# A nanobody against a fungal lipocalin-like protein

The target was a lipocalin-like domain-containing protein from Aspergillaceae: MGSQHDIEQALLGSWSLLEFRSQLQDGGEMFPMGKGARGIINYNPNGRMSVQLQPAVIKKVKETVNDLLAYTGRYSVETKSDGSVMVKHHLELCSWPEEDGSYQSRKVELFENQLVLSSPAPLNVEGIAQRIVLRWQKIE

The starting nanobody was: EVQLQASGGGLVQAGGSLRLSCAASRSDIILLTMGWYRQAPGKQRELVASIILSLETRYPDSVKGRFAISRDNAENTVYLQMNSLKPEDTAVYYCNTLTPFEKQFWGQGTQVTVSS

This is the structural model for those sequences.
Amino acid sequence: MGSQHDIEQALLGSWSLLEFRSQLQDGGEMFPMGKGARGIINYNPNGRMSVQLQPAVIKKVKETVNDLLAYTGRYSVETKSDGSVMVKHHLELCSWPEEDGSYQSRKVELFENQLVLSSPAPLNVEGIAQRIVLRWQKIE
Amino acid sequence: EVQLQASGGGLVQAGGSLRLSCAASRSDIILLTMGWYRQAPGKQRELVASIILSLETRYPDSVKGRFAISRDNAENTVYLQMNSLKPEDTAVYYCNTLTPFEKQFWGQGTQVTVSS
């Protein structure tokens, strides 16, 4: 794992979504936005970020419900005592307005030209643990 | 914040059927993971059905083949069809959602009582 500065530099730029999945406690997987989901996330040197996520087109679901999930705001990077790296997004403007002012934390993993952003800890929903994992590819 | 309202519970004889409804306050429930849970006296709350965007569903073995979750996006409602009910299905049933921002919201419970 590189230094916090190295991680901050590696995040800079634009990334396109390869996969949005939910990893379940039993080893199974689900795809909350479908396997064909698309997205772009941007990290800028001025400390601001943006993300746009589009669910996959599903023929059984009317097109009017395939809304874009999007937000903009600030971000910061923090290295935890165990060496893991987190990015924290402070949402300033969200397509879900009730999320304005909220925070989203993601564990950061980098290798080659890919970025993995995942839930920092499993979300325990009454004994059913799951973790959201987003895999991104750097846009040249 | 998502507000959920569960309804449809009641008293039914073993072998009978009930359909539970969970109406959500958001019009775009397609982005939500929706689930039904139940809690019997003295037991922990357990998942009985879940559904996501792709209409993928999950069930524990105890209800598989007897319970079916479905979603009506136009009505912002998720249903649980419960068939071949057994006394062991007696519980308070709750609907739940998980948002894309990893926030959970729960509906009020609805009592299901299955008499022998």

Let's begin with the site. The target offered a hydrophobic patch around Leu69, Tyr71 and Trp96, bordered by Glu98, Glu99 and Arg106, and further surfaces around Pro32, Pro55 and Glu126. The nanobody met them with its binding loops, CDR1 to CDR3, and part of its framework. Numbering is sequential along each chain.

All structures and changes in binding came from computation, not measurement. At each step, a script made replacements in the baseline, the best nanobody so far.

## Step 1: Isoleucine 30 to serine, leucine 53 to arginine

This pair was expected to hurt binding. Ser30 lost isoleucine's packing against target Val61, while Arg53 traded target Ile58 for a salt bridge to Asp67. The binder's Arg26 also let go of target Trp96 and Glu98, so the new bridge apparently fell short of covering the losses.

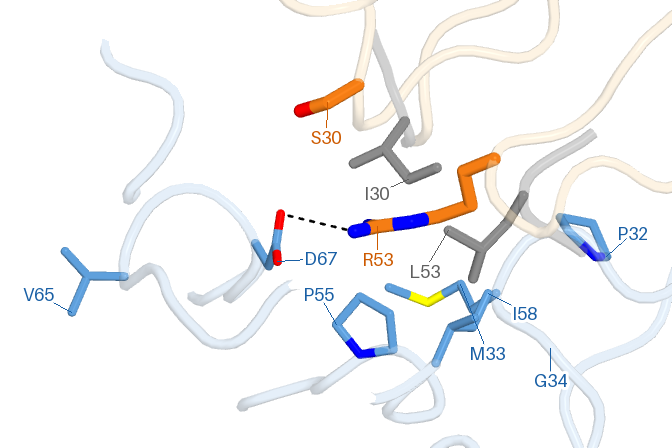
Leucine 53 to arginine and isoleucine 30 to serine, old side chains gray and new orange, with target Pro55, Ile58 and Asp67 in blue. These views use one predicted model apiece and draw its polar contacts as dashes; the discussion ignores those that don't recur across predictions.

## Step 2: Arginine 26 to tyrosine, leucine 98 to arginine, proline 100 to aspartate

Here the expected harm was large. The variant could not be placed reliably, so we have only the old contacts to go on. Binder Arg26 had paired with target Glu98, while Leu98 and Pro100 had covered the target's Leu123, Leu69 and Trp96. Putting charges against such oily residues may have been costly.

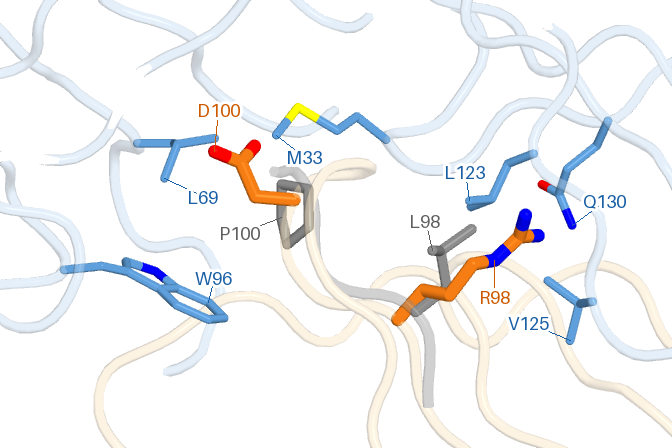
Proline 100 to aspartate and leucine 98 to arginine, laid onto the earlier pose, with target Leu69, Trp96 and Leu123.

## Step 3: Isoleucine 30 to arginine, leucine 98 to aspartate

These replacements were also expected to hurt. Arg30 exchanged target Val61 for a salt bridge with Asp67, Asp98 lost the packing against target Leu123, and the nanobody shifted. Again, a new charge pair seemed poor payment for hydrophobic contact.

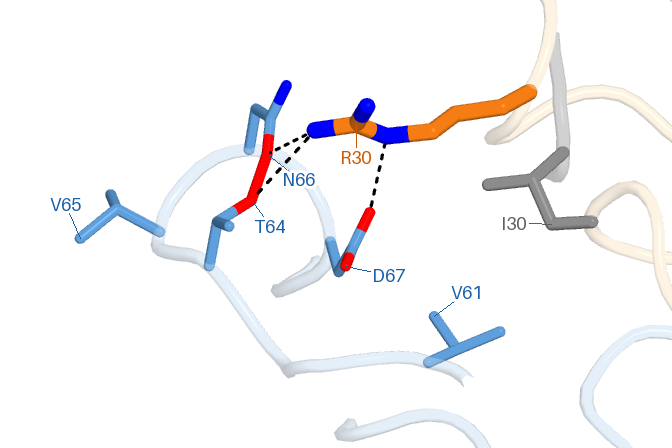
Isoleucine 30 to arginine, with target Val61 and Asp67.

## Step 4: Leucine 53 to valine, leucine 55 to isoleucine

Predicted binding was essentially unchanged, and the starting design remained the baseline. The shorter Val53 kept only target Met33, and Ile55 lost touch with target Lys60. Either the lost contacts mattered little, or a new hydrogen bond from binder Arg58 to the target's Glu29 backbone compensated.

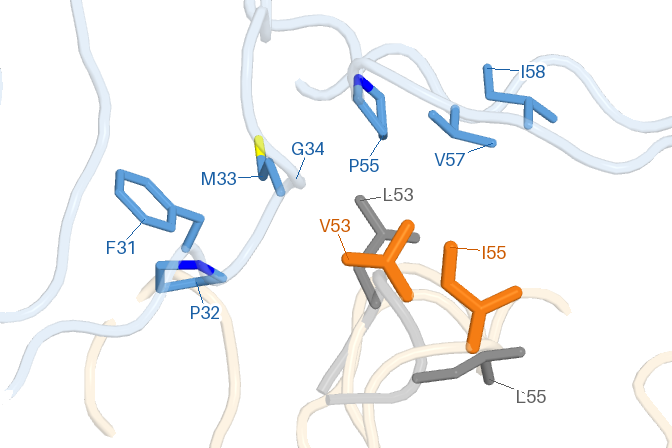
Leucine 53 to valine and leucine 55 to isoleucine, with target Met33, Pro55 and Ile58.

## Step 5: Threonine 33 to serine, leucine 53 to phenylalanine

Together these were expected to help, and both entered the baseline. In CDR1, Ser33 grazed target Val125 and Glu126, where threonine had had no steady partner. In CDR2, Phe53 gave up leucine's broader contacts and rested on target Pro55 alone; proline rings often suit aromatic neighbors.

The benefit may have come partly from rearrangement. Binder Ile30 reached target Met33, and target Trp96 gained the binder's Val2 and Ile29 while losing its Leu31, Leu32 and Pro100.

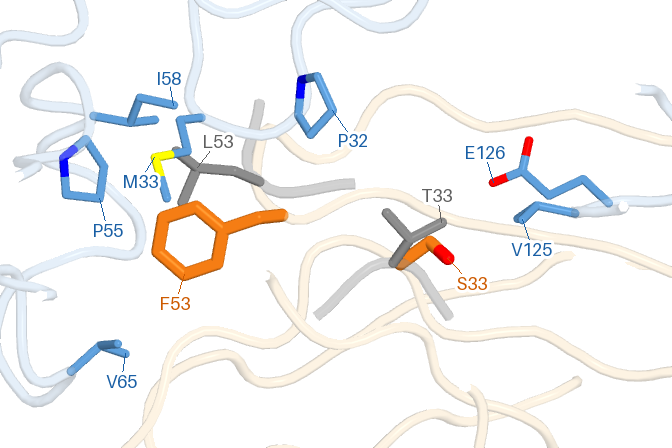
Leucine 53 to phenylalanine and threonine 33 to serine, with target Pro55, Val125 and Glu126.

## Step 6: Isoleucine 30 to arginine, lysine 103 to valine

This combination was expected to hurt badly, and no dependable pose emerged. Ile30 had nestled against target Met33 and Pro55, and Lys103 had formed a salt bridge with target Glu99. Plausibly, each replacement brought unsuitable chemistry: a charge to a nonpolar surface, and a nonpolar group to an acid.

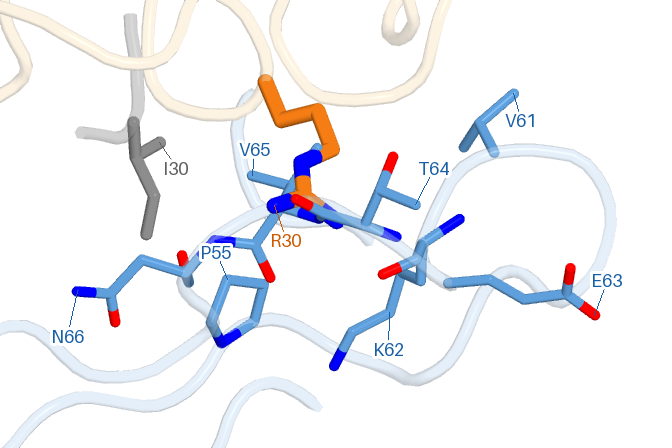
Isoleucine 30 to arginine, laid onto the earlier pose, with target Pro55, Val61 and Val65.

## Step 7: Serine 50 to proline, isoleucine 52 to proline, phenylalanine 101 to tryptophan

Predicted binding suffered heavily. Trp101 kept phenylalanine's partners in the hydrophobic patch, but Pro50 lost the hydrogen bond to target Glu126, and Pro52 lost firm contact with target Met30 and Pro32. Proline restricts the backbone and lacks an amide hydrogen, so a distorted CDR2 could explain why the nanobody moved.

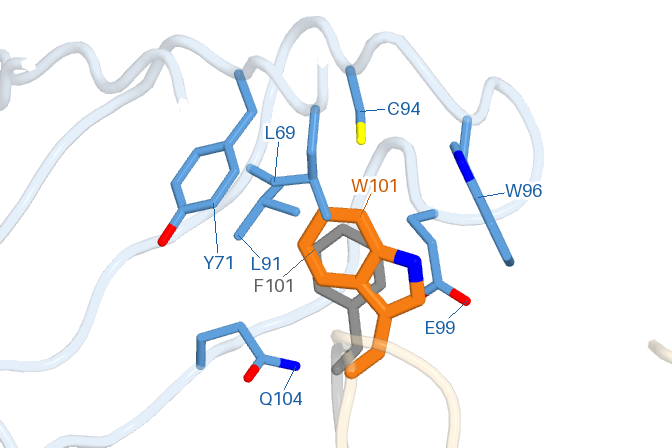
Phenylalanine 101 to tryptophan, with target Leu69, Tyr71 and Trp96.

## Step 8: Isoleucine 30 to methionine, arginine 58 to lysine, phenylalanine 101 to tryptophan

The prediction was that these would hurt. Met30 left target Met33 and Pro55, and Lys58, although still positive, lost the salt bridge to target Glu126 as the pose shifted. The larger Trp101 hydrogen-bonded through its backbone to target Gln104 but found no new partner.

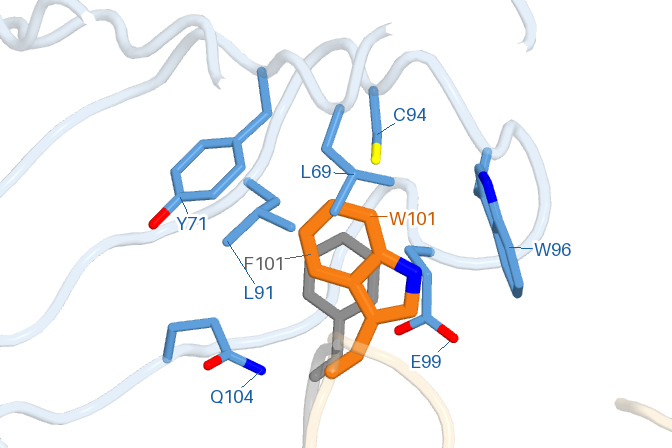
Phenylalanine 101 to tryptophan, with target Leu91, Cys94 and Gln104.

## Step 9: Serine 50 to histidine, glutamate 56 to leucine

Considerable harm was expected from this pair. Leu56 lay against target Met30, as glutamate had, but His50 lost serine's hydrogen bond to target Glu126. The binder's Tyr37 and Leu47 released that glutamate too, suggesting that the bulkier ring disturbed its surroundings.

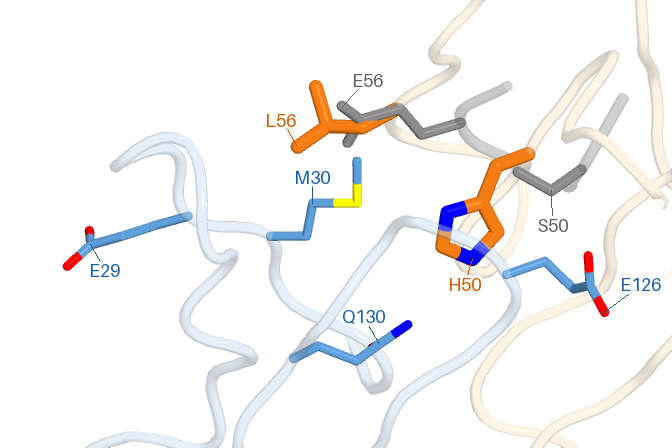
Glutamate 56 to leucine and serine 50 to histidine, with target Met30, Glu126 and Gln130.

## Step 10: Serine 50 to arginine, glutamate 56 to leucine

This version, too, was expected to hurt greatly. Arg50 found no steady partner, Leu56 merely brushed target Phe31, and in the shifted pose binder Ile30 left target Met33 and Pro55. Because this step and the previous one shared Leu56, we cannot blame position 50 alone.

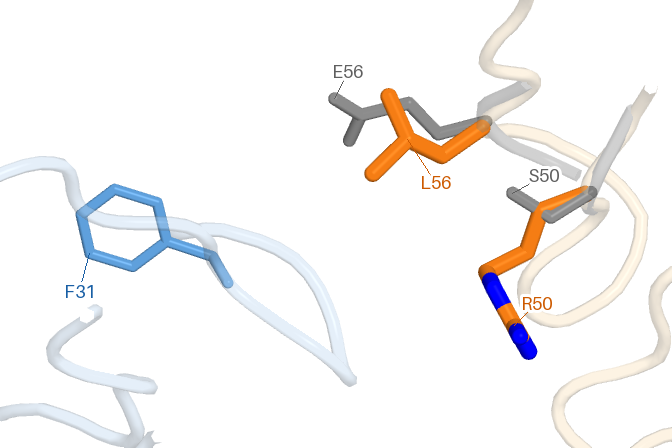
Glutamate 56 to leucine and serine 50 to arginine, with target Phe31 and the old binder laid onto the new pose.

## Step 11: Phenylalanine 101 to leucine, glutamate 102 to leucine

Binding was expected to suffer. Leu101 no longer reached target Leu91 and Cys94. Leu102 still touched target Arg106 and Ser119, but could offer neither the salt bridge nor the hydrogen bond that glutamate had made. This part of the site seemed to want both reach and matching charge.

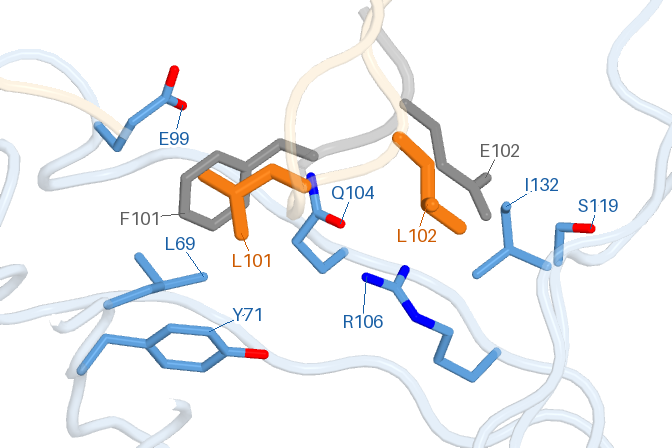
Phenylalanine 101 and glutamate 102 to leucine, with target Tyr71, Arg106 and Ser119.

## Step 12: Leucine 32 to valine, serine 50 to glycine, phenylalanine 53 to tryptophan

On balance, these were expected to hurt. Trp53 added contact with target Asp67 and a backbone hydrogen bond to target Pro32. However, the shorter Val32 lost target Phe20 and Met33, and Gly50 had no hydroxyl for target Glu126. Those losses probably outweighed the gains.

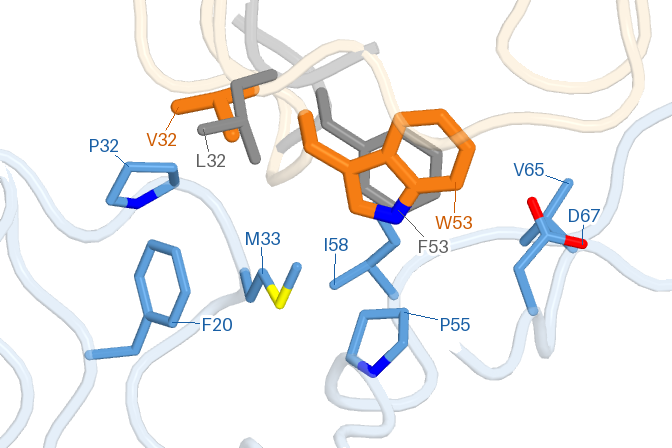
Phenylalanine 53 to tryptophan and leucine 32 to valine, with target Phe20, Pro32 and Pro55.

## Step 13: Aspartate 28 to tyrosine, isoleucine 52 to valine, arginine 58 to glutamate

The expected damage was severe. Tyr28 gained target Trp96 and Glu98, but Val52 lost target Met30 and Pro32. Glu58 paired with target Lys35, whereas arginine had paired with target Glu126. Reversing that charge may have encouraged the accompanying shift in pose.

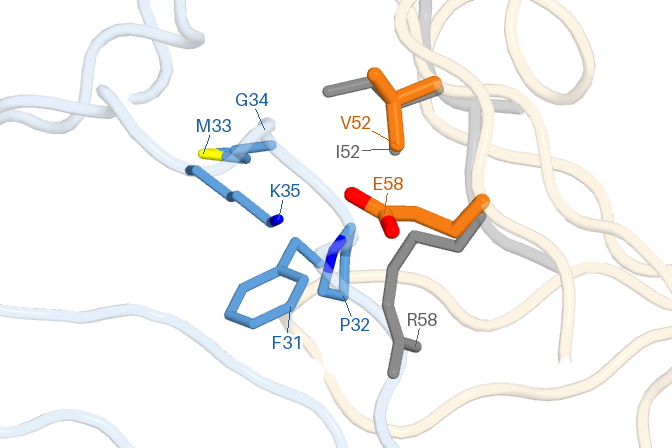
Isoleucine 52 to valine and arginine 58 to glutamate, with target Phe31 and Lys35 and the old binder laid onto the new pose.

## Step 14: Aspartate 28 to glutamate, serine 54 to tyrosine, arginine 58 to phenylalanine

These replacements were predicted to hurt a great deal. Little Ser54 had hydrogen-bonded to the target backbone at Phe31 and Pro32; tyrosine, perhaps too large there, went to target Ala56 and Ile58. Phe58 lost the salt bridge to target Glu126, Glu28 leaned on target Asn66, and the nanobody was displaced.

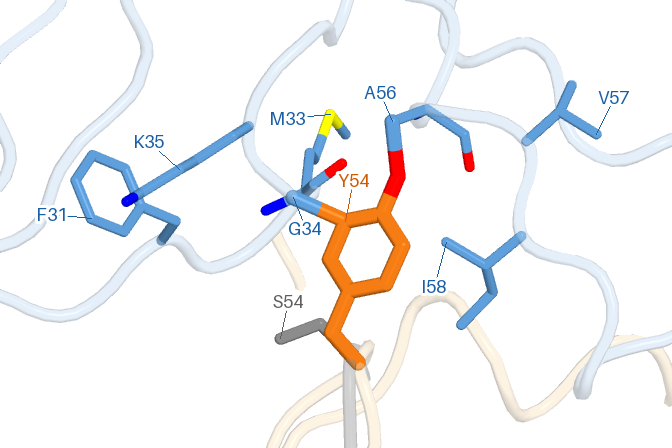
Serine 54 to tyrosine, with target Phe31, Ala56 and Ile58.

## Step 15: Serine 50 to asparagine, phenylalanine 101 to isoleucine

Predicted binding was badly hurt. Ile101 kept target Glu99 and Gln104 but lost the whole hydrophobic patch, presumably lacking the ring's reach. Meanwhile, Asn50 failed to reproduce serine's hydrogen bond to target Glu126.

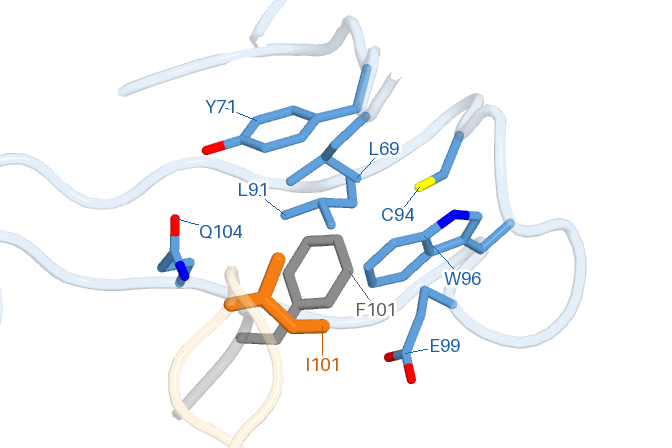
Phenylalanine 101 to isoleucine, with target Leu69, Tyr71 and Trp96.

## Step 16: Aspartate 28 to tyrosine, serine 50 to alanine, glutamate 102 to serine

This set was expected to hurt. Tyr28 only skimmed target Asp67, and Ala50 lost target Glu126. Ser102 kept target Leu123 but gave up the bonds to Arg106 and Ser119. Polar interactions had apparently been surrendered for little return.

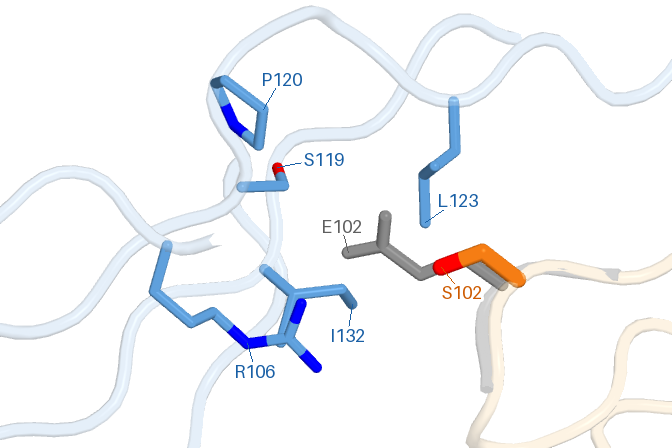
Glutamate 102 to serine, with target Arg106, Ser119 and Leu123.

## Step 17: Isoleucine 52 to asparagine, leucine 55 to glycine, proline 100 to valine

These were expected to help greatly, and all three joined the baseline. Val100 kept target Leu69 and added Trp96, a natural partner for a branched, nonpolar side chain. Asn52 kept target Pro32 but released Met30, and Gly55 removed a leucine that had made no steady contact.

Target Glu126 gained a hydrogen bond from binder Ser33, while losing the one from Ser50 and its salt bridge with Arg58. Better CDR3 packing and a more flexible CDR2 may both have contributed, but the contacts alone did not explain so large a gain.

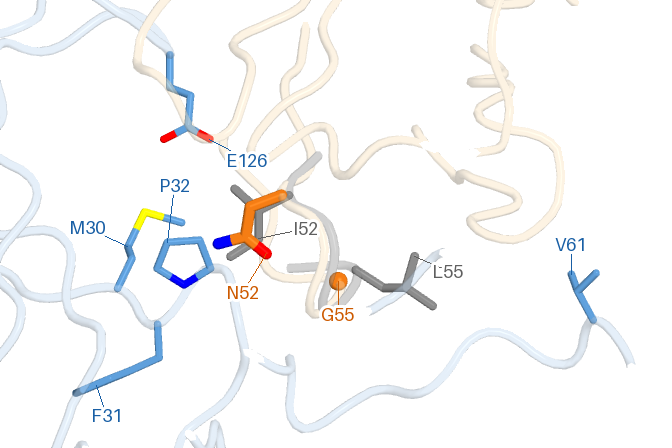
Isoleucine 52 to asparagine and leucine 55 to glycine, with target Met30, Pro32 and Glu126.

## Step 18: Asparagine 52 to leucine, phenylalanine 53 to leucine

Against the new baseline, this pair was expected to hurt. Leu52 added target Met30 and Leu53 kept target Pro55, so local contacts offered little explanation. The cost may have arisen elsewhere, as binder Ser33 lost target Glu126 and binder Leu47 lost target Gly127.

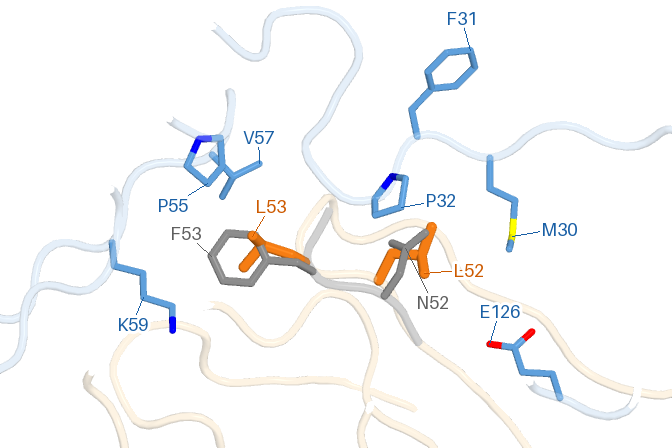
Asparagine 52 and phenylalanine 53 to leucine, with target Met30, Pro55 and Glu126.

## The resulting design

The best design came from step 17, with predicted binding far better than at the start. It carried threonine 33 to serine, isoleucine 52 to asparagine, leucine 53 to phenylalanine, leucine 55 to glycine and proline 100 to valine, and its interface was modelled with confidence.

Its sequence was: EVQLQASGGGLVQAGGSLRLSCAASRSDIILLSMGWYRQAPGKQRELVASINFSGETRYPDSVKGRFAISRDNAENTVYLQMNSLKPEDTAVYYCNTLTVFEKQFWGQGTQVTVSS

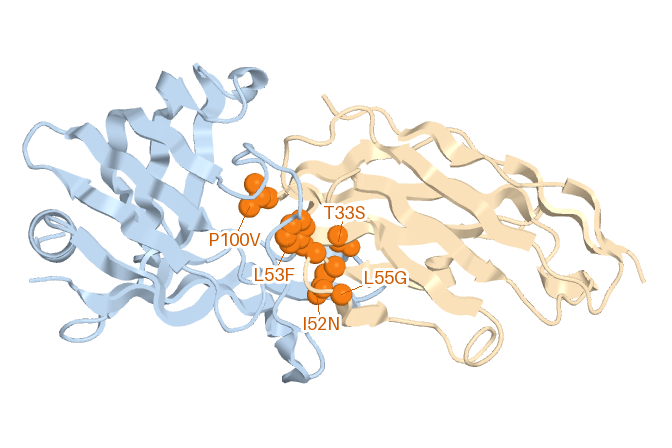
The final complex, target pale blue and binder pale orange, with side chains that differ from the start as orange spheres.

## What this target wants from a binder

So what should we take away? Replacements always came in groups, so preferences at single positions remain inferences.

In CDR3, the predictions favored Phe101 in the target's hydrophobic patch, with nonpolar Val100 beside it. Matching charges lined the edge: binder Glu102 against target Arg106, and binder Lys103 against target Glu99.

In CDR1, they favored aliphatic Ile29, Ile30 and Leu32, which together covered the target's Trp96, Pro55, Met33 and Phe20. In CDR2, they favored aromatic Phe53 on target Pro55 and small Ser54 against the target backbone, flanked by the binder's Asn52 and Gly55. Around target Glu126, they favored the binder's small, polar Ser33 and Ser50, with its Tyr37 and Arg58 bonding to that glutamate's backbone.

The predictions went against designs that put charges at binder positions 30, 98 or 100, removed the ring at 101 or the charges at 102 and 103, or replaced Ser50 or Arg58. A new salt bridge or a larger ring generally did not rescue a design that had lost its existing packing.